# Designing a minibinder for a Phytoplasma ribonuclease P protein

The site on the Phytoplasma ribonuclease P protein component poses a mixed chemical problem. Hydrophobic side chains need covering, an exposed strand edge offers backbone hydrogen bonds, and lysines and arginines border both. A 64-residue minibinder has to meet these different surfaces in a single pose.

Target sequence: MKKKFIIKKDIDISNILKLKKSIGNPFFVLYYSKNKNQTHFKFALSIGKKYGKAYERNLIKRRLRMIIHEFHILIDFKISFVLVIKPKAKNLTFQQIKEDFFILLKKSNLII

Starting binder: DEEEEEEMLRLFERHMRRLARIMERAIAAGGRHAEEIRREYRRAMRDLRRYFDVDWNGLDDFFQ

The two are predicted to dock like this:
């Protein structure tokens, strides 16, 4: 019966989906919330299909997953976030993506 | 174009608020109407995925 329950009583995931807290720059918009009952951080990536070809969209998402994995120990485990990737991010190198994402994490107080 | 980018973000946020309302209903229902709510979630996600690649690894697990 518990598997038929779609959702844990986790109101903080609902708060992130309401997008009440966000911070943006020319390349990304980071939407986030805190969930005190969470044991590890959660994330999602989103990118508009007008960004580019499927290969291009997959490349930036793969790079961001690598970067998030690299920083994972620094990210507050109570955080859930959605990162929206804007078209200008296509012009960034891997190192520039990493640096810009880290700045967003700092500005949003998501780093321990 | 800045106007197109802003419209994209408004569209994204509109779909996200729709998903949030579905999640709130599921929590309030405590398991009642689970199949109906799952169908609503699938429809909302289908509509969002017409315009966005979405990688919900953490959130999809929540709805699975």
């Amino acid at each position: 019966m518990k598997k038929k329950f779609i959702i844990k009583k986790d109101i903080d995931i609902s708060n992130i989906l309401k997008l009440k807290k966000s911070i943006g720059n020319p390349f990304f918009v980071l939407y986030y919330s805190k969930n005190k009952n969470q044991t590890h951080f959660k994330f999602a990536l989103s990118i508009g299909k007008k960004y580019g070809k499927a290969y291009e969209r997959n490349l930036i998402k793969r790079r961001l997953r690598m970067i998030i994995h690299e920083f994972h120990i620094l990210i507050d485990f109570k955080i859930s976030f959605v990162l929206v990737i804007k078209p200008k991010a296509k012009n960034l190198t891997f190192q520039q993506i990493k640096e810009d994402f880290f700045i967003l994490l700092k500005k949003s107080n998501l780093i321990i | 174009d800045e106007e197109e980018e802003e419209e994209m973000l408004r569209l994204f946020e509109r779909h996200m608020r729709r998903l949030a309302r579905i999640m709130e209903r599921a929590i309030a229902a405590g398991g009642r109407h689970a199949e109906e709510i799952r169908r609503e979630y699938r429809r909302a996600m289908r509509d969002l995925r017409r315009y966005f690649d979405v990688d919900w690894n953490g959130l999809d697990d929540f709805f699975q």

All structures here are modelled, and every effect on binding is a computational judgement of the interface, not a measurement. Each design is built on the current lead and compared with it.

## Helix 1 and the hydrophobic face

Following p.Glu13Gln/p.Met16Asn/p.Arg49Lys, predicted binding is reduced. Binder Gln13 keeps a hydrogen bond to target Tyr31, but neither it nor Asn16 rests against target Leu19 as their predecessors do. Binder Lys49 preserves the backbone hydrogen bond to target Lys49. The pose shifts, pulling binder Phe12 off target Tyr31 and Val82, so thinner hydrophobic coverage is a plausible cause.

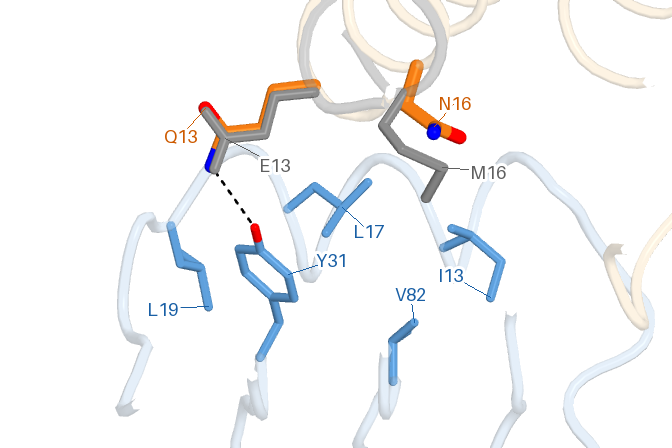
Binder p.Met16Asn and p.Glu13Gln near target Leu17, Leu19 and Tyr31, with old side chains gray, new ones orange and target residues blue. Throughout, dashed lines are the polar contacts of just the one model drawn; only those that persist from model to model count as bonds in the text.

With p.Glu4Asp/p.Phe12Arg/p.Glu24Asp, the binder is expected to bind far worse. No reliable pose emerges. In the lead, binder Phe12 lies against target Tyr31, Ser46, Val82 and Val84, a largely nonpolar patch that probably cannot accommodate arginine's charge. Shortening binder Glu24 could also disturb its salt bridge to target Lys18, while Glu4 has no lasting contact to lose.

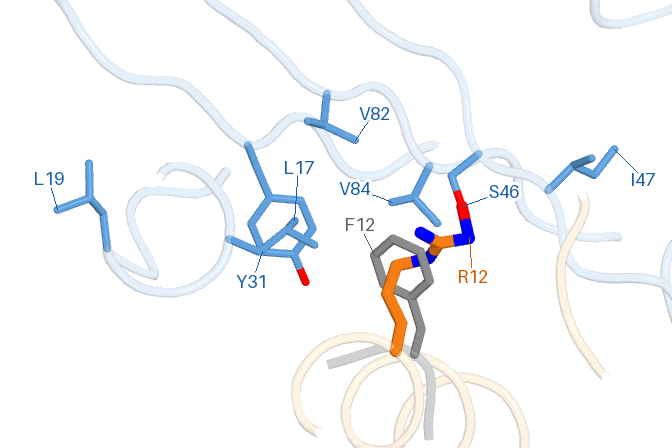
Binder p.Phe12Arg among target Tyr31, Ser46, Val82 and Val84.

The computed affinity of p.Glu4Leu/p.Glu13Asp/p.Tyr51Ile comes out behind the current lead. In a shifted pose, binder Leu4 reaches target Lys50 and Pro87, and Ile51 keeps the backbone pairing with target Lys49. Binder Asp13, however, only grazes target Tyr31. It seems too short to reproduce glutamate's hydrogen bond and packing, which may outweigh the gains.

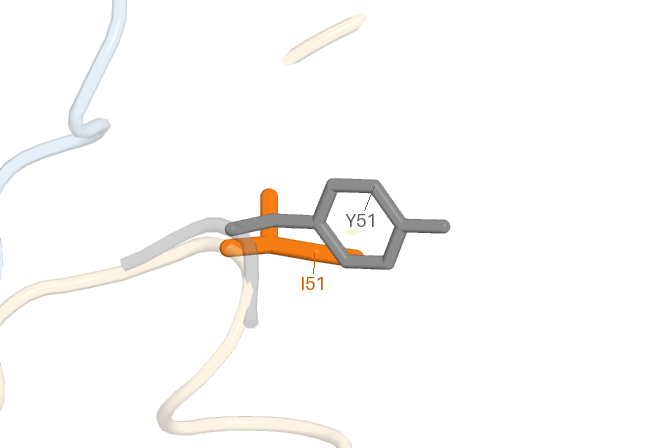
Binder p.Tyr51Ile, with no target residue near enough to draw.

Following p.Glu13Asn/p.Ala20Arg/p.Arg49Tyr, predicted binding falls sharply. The complex cannot be placed with confidence, so any explanation rests on the old contacts. Binder position 13 again loses reach toward target Tyr31, and a bulky cation replaces Ala20, which sits against target Leu17. Binder Arg49 contributes a backbone hydrogen bond that tyrosine could in principle keep.

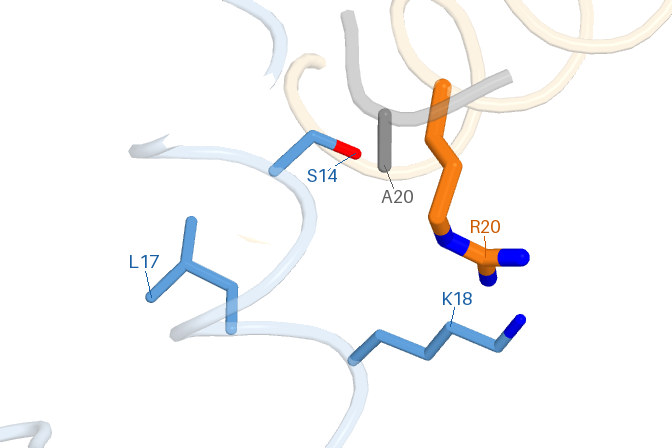
Binder p.Ala20Arg beside target Ser14, Leu17 and Lys18.

## The binder strand and its surroundings

With p.Asp55Glu/p.Trp56Phe/p.Leu59Phe, the binder is predicted to bind better, and this design becomes the current lead. The pose shifts. Binder Phe56 meets target Asp10 and Ile13, whereas tryptophan covers Leu17, Ala44 and Val82. Binder Glu55 only brushes target Leu45 and Arg65, losing aspartate's backbone pairing and salt bridge, and Phe59 finds no stable partner.

These local changes do not explain the gain. It may come from helix 1, where binder Leu9 picks up target Val84, and Phe12 and Glu13 pick up target Leu17, though both give up packing on Tyr31.

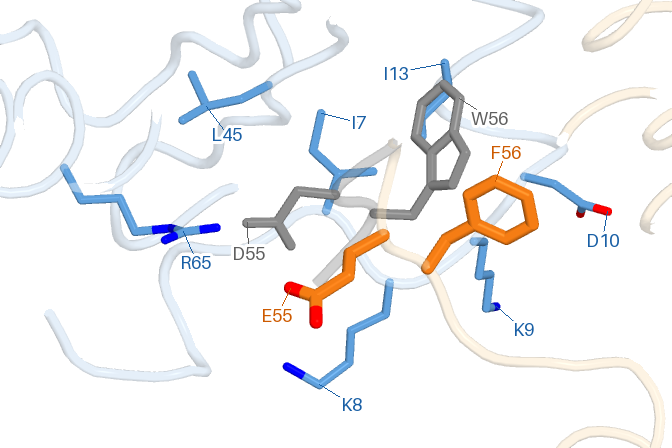
Binder p.Trp56Phe and p.Asp55Glu with target Asp10, Ile13, Leu45 and Arg65.

The modelled affinity of p.Glu4Phe/p.Tyr41Asp/p.Asn57Leu comes out far behind. Binder Tyr41 in helix 2 touches and hydrogen-bonds to target Asp10, so aspartate there puts two negative charges close together, a likely penalty. Binder Leu57 still touches target Lys8 but loses the backbone hydrogen bond to it. Binder Phe4 engages nothing consistently.

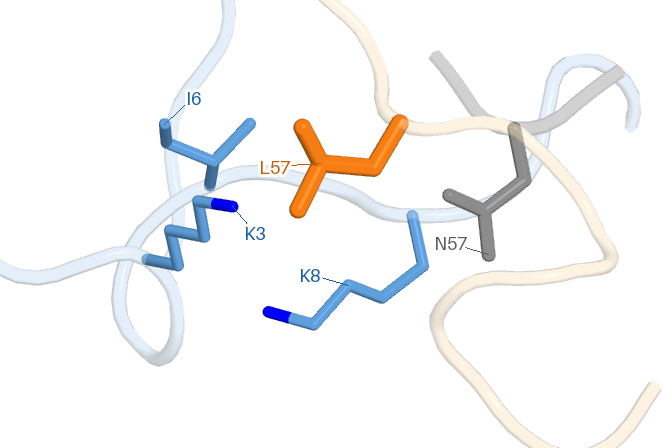
Binder p.Asn57Leu near target Lys3, Ile6 and Lys8.

Following p.Phe12His/p.Arg17Glu/p.Asn57Leu, computed binding is reduced. Binder His12 hydrogen-bonds to target Ser46 but gives up Leu17, Val82 and Val84, and one polar bond probably cannot repay that lost burial. Binder Glu17 loses arginine's faint contact with target Ser14. As the pose shifts, binder Leu57 switches its backbone pairing from target Lys8 to Phe43.

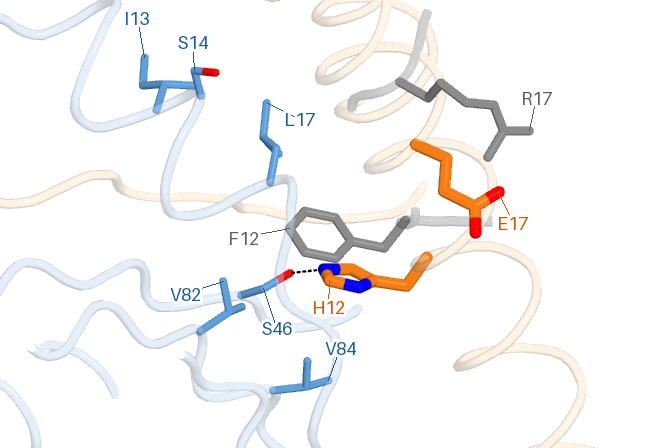
Binder p.Phe12His and p.Arg17Glu with target Ser14, Leu17, Ser46, Val82 and Val84.

With p.Tyr51Ile/p.Phe56Asp, the binder ends up with better predicted binding, and both mutations carry forward into the current lead. Binder Ile51 keeps the backbone bond to target Lys49. Asp56 leaves target Asp10 and Ile13 and just skims Phe43 and Ala44.

The pose shifts again. Binder Phe12 regains target Tyr31, Glu55 and Asn57 pair with the target strand, and Phe59 nestles among target Ile13, Ile16, Phe43 and Ala44. Removing the ring at binder position 56 may make room for this arrangement, but neither mutation is tested alone.

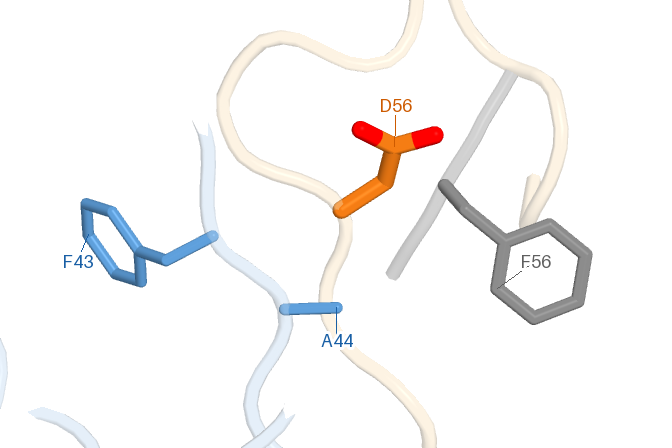
Binder p.Phe56Asp beside target Phe43 and Ala44, with the old binder laid onto the new pose.

## Helix 2 and the entry to the strand

The predicted affinity of p.His33Tyr/p.Glu35Pro/p.Ile51Tyr comes out far behind the current lead. Binder Tyr33 gains a contact with target Lys3, Pro35 makes none that lasts, and Tyr51 retains the backbone bond to target Lys49. Binder Met23 slips off target Ile7, and Glu55 stops packing against target Arg65. Proline might distort helix 2, but the contacts do not single out a cause.

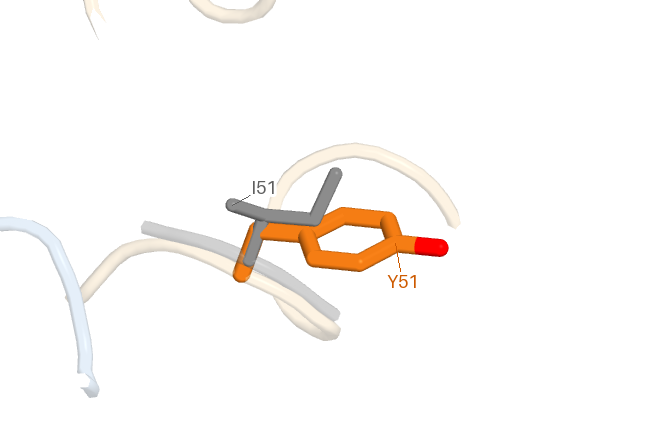
Binder p.Ile51Tyr, with no target residue within drawing range.

Following p.Glu2Lys/p.Ile51Val/p.Asp53Glu, modelled binding is greatly reduced. Binder Glu53 keeps the backbone bond to target Ile47 and the salt bridges to Arg57 and Lys61, and Val51 still pairs with target Lys49. Binder Lys2 has no steady partner. Its positive charge may be unwelcome near so basic a target, but the largely intact contacts leave the size of the drop unexplained.

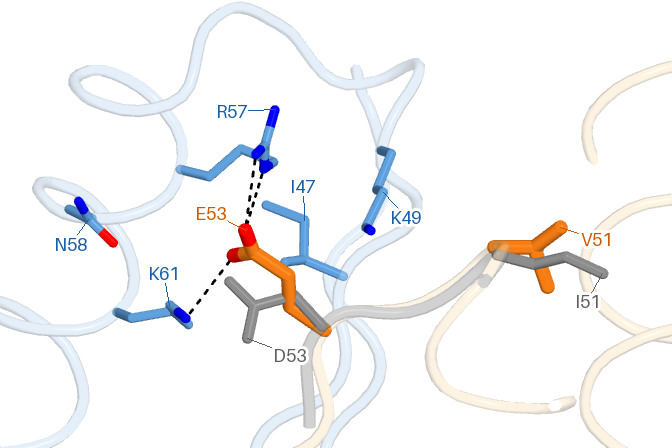
Binder p.Asp53Glu and p.Ile51Val with target Ile47, Lys49, Arg57 and Lys61.

With p.His33Tyr/p.Ile51Tyr, the binder is expected to bind much worse. Binder Tyr33 holds no lasting contact, and position 51 keeps its backbone bond. The cost may lie at a distance, since the shifted pose takes binder Met8 off target Val84 and Lys86, and binder Leu19 off target Leu17.

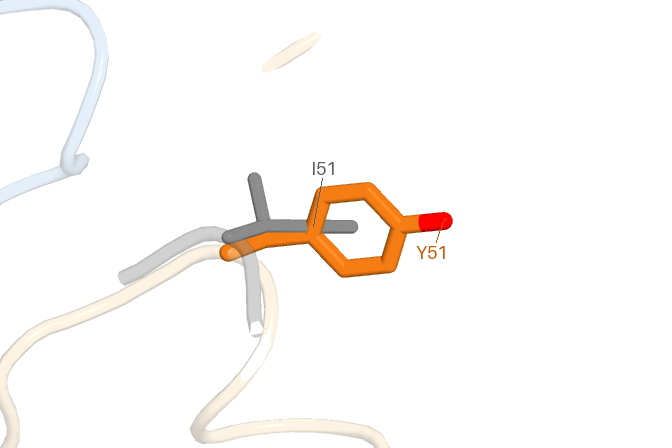
Binder p.Ile51Tyr, with no target residue close enough to show.

The computed affinity of p.Glu35Pro/p.Ile51Tyr also comes out far behind. The mutated positions keep their previous relation to the target, but the pose moves. Binder Met8 again loses target Val84 and Lys86, and Phe12 trades target Tyr31 for Leu17. This suggests that changes outside the main contacts can unseat helix 1.

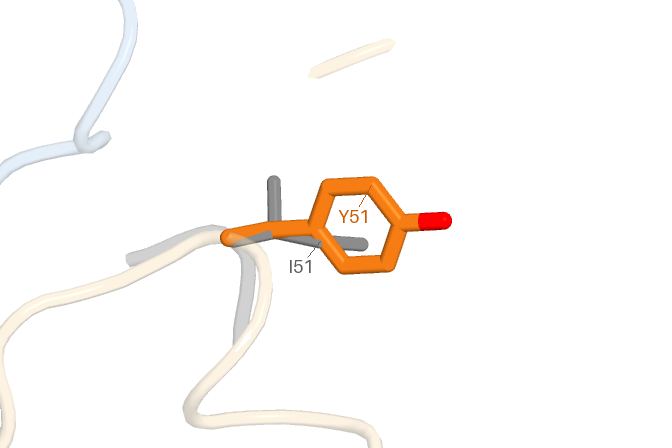
Binder p.Ile51Tyr, shown without target residues because none is close enough.

Following p.Glu6Arg/p.His33Tyr, predicted binding drops steeply. Neither binder position touches the target consistently before or after, and the loss of binder Met23's contact with target Ile7 explains little. All three designs containing Tyr33 fare badly, which casts suspicion on that loop mutation without isolating it.

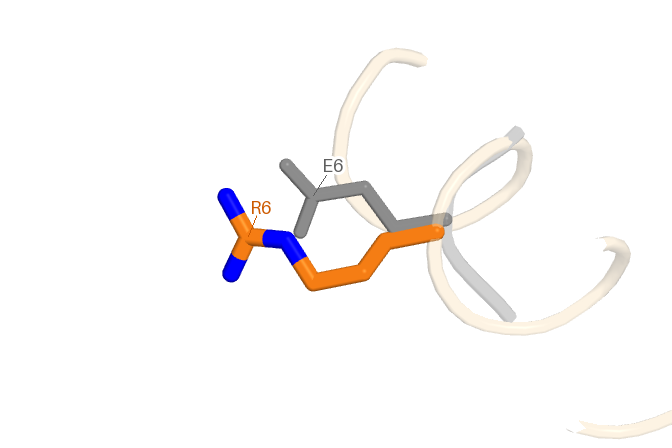
Binder p.Glu6Arg, with no target residue near enough to draw.

## Helix 1 and the strand together

With p.Phe12Asp/p.Glu13Asp/p.Asn57Phe, the binder ends up far worse in predicted binding. No dependable pose is found. Binder Asp12 would bring a charge onto the patch around target Val82 and Val84, and Asp13 shortens the reach to target Tyr31. Binder Phe57 adds bulk where asparagine pairs with target Phe43. Any of these could contribute.

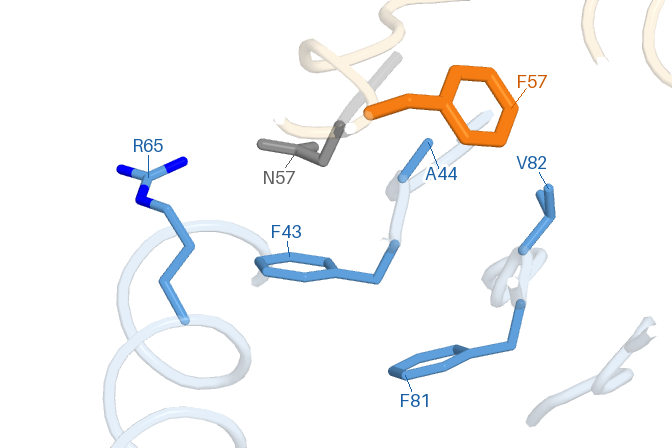
Binder p.Asn57Phe near target Phe43, Ala44, Arg65, Phe81 and Val82.

The modelled affinity of p.Glu6Arg/p.Ile51Tyr comes out about even, and the current lead stays. Binder Arg6 has no steady contact, and Tyr51 keeps the backbone bond to target Lys49. Binder Asp53 gains packing with target Arg57, while Met8 loses target Lys86. Tyrosine is thus tolerated at position 51 in this setting, which points toward Tyr33 and Pro35 as the likelier liabilities in earlier combinations.

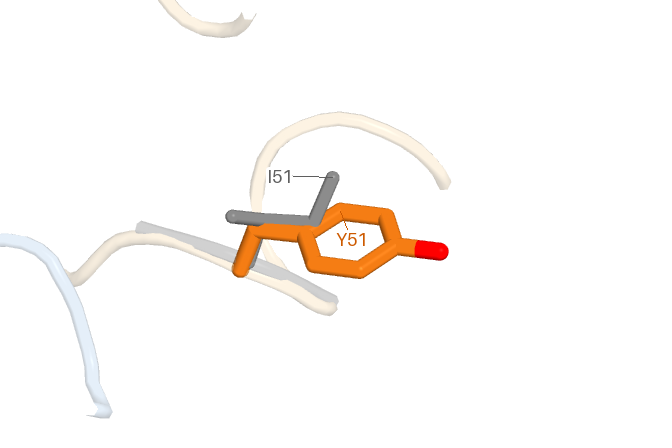
Binder p.Ile51Tyr, with no target residue in range.

Following p.Ile27Leu/p.Glu55Asp/p.Phe59Leu, predicted binding is greatly reduced. Binder Asp55 keeps its pairing with target Leu45 and forms salt bridges to both Lys61 and Arg65, while Leu27 loses only glancing contacts. Binder Leu59 merely grazes target Ile7, abandoning the pocket of Ile13, Ile16, Lys42, Phe43, Ala44 and Ser80 that phenylalanine fills. That lost burial, along with a shift that loosens helix 1, probably outweighs the extra salt bridge.

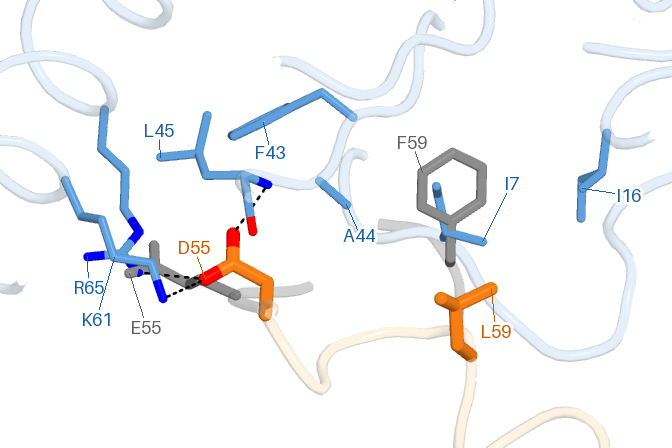
Binder p.Glu55Asp and p.Phe59Leu with target Ile7, Ile16, Phe43, Ala44, Leu45, Lys61 and Arg65.

## The assembled interface

The best design overall is p.Tyr51Ile/p.Asp55Glu/p.Trp56Asp/p.Leu59Phe relative to the start. Its interface is confidently modelled, and its predicted binding is far better than that of the starting binder.

Final binder: DEEEEEEMLRLFERHMRRLARIMERAIAAGGRHAEEIRREYRRAMRDLRRIFDVEDNGFDDFFQ

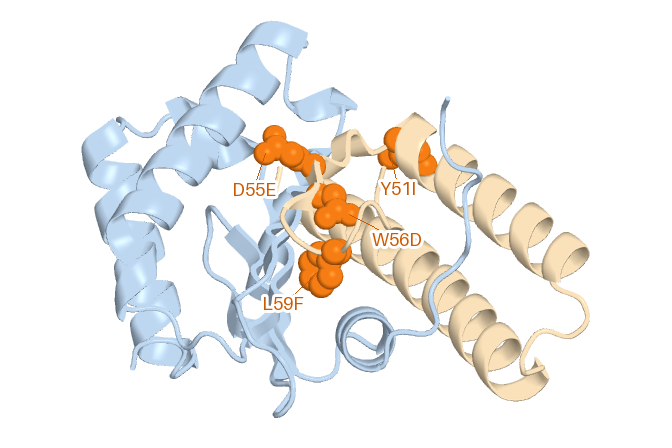
The final complex, with the target pale blue, the binder pale orange and side chains that differ from the start as orange spheres.

## What this target wants

The predictions favor two aromatic anchors: binder Phe12 on target Tyr31, Val82 and Val84, and binder Phe59 in the pocket around target Ile13, Ile16 and Phe43. Around the first, binder Met8, Leu9, Met16 and the small Ala20 extend the nonpolar cover, and Glu13 has the length to both pack against and hydrogen-bond to target Tyr31.

They also favor backbone pairing from binder positions 51, 53, 55 and 57 to target Lys49, Ile47, Leu45 and Phe43. Acidic binder residues complement the basic rim, with Asp53 meeting target Arg57 and Lys61, Glu55 meeting Arg65, and Glu24 meeting Lys18. The best design has a small side chain at binder position 56, while position 51 can take isoleucine or tyrosine, depending on context.

Because mutations are always tested in groups, the cautions are inferences. The predictions disfavor polar or charged residues at binder position 12, shorter side chains at 13, polar asparagine at 16, arginine at 20, an acid at 41 when it faces target Asp10, and leucine at 59 once that pocket is filled. Binder Tyr33 and Pro35 are also best avoided, even though they lie outside the main contacts.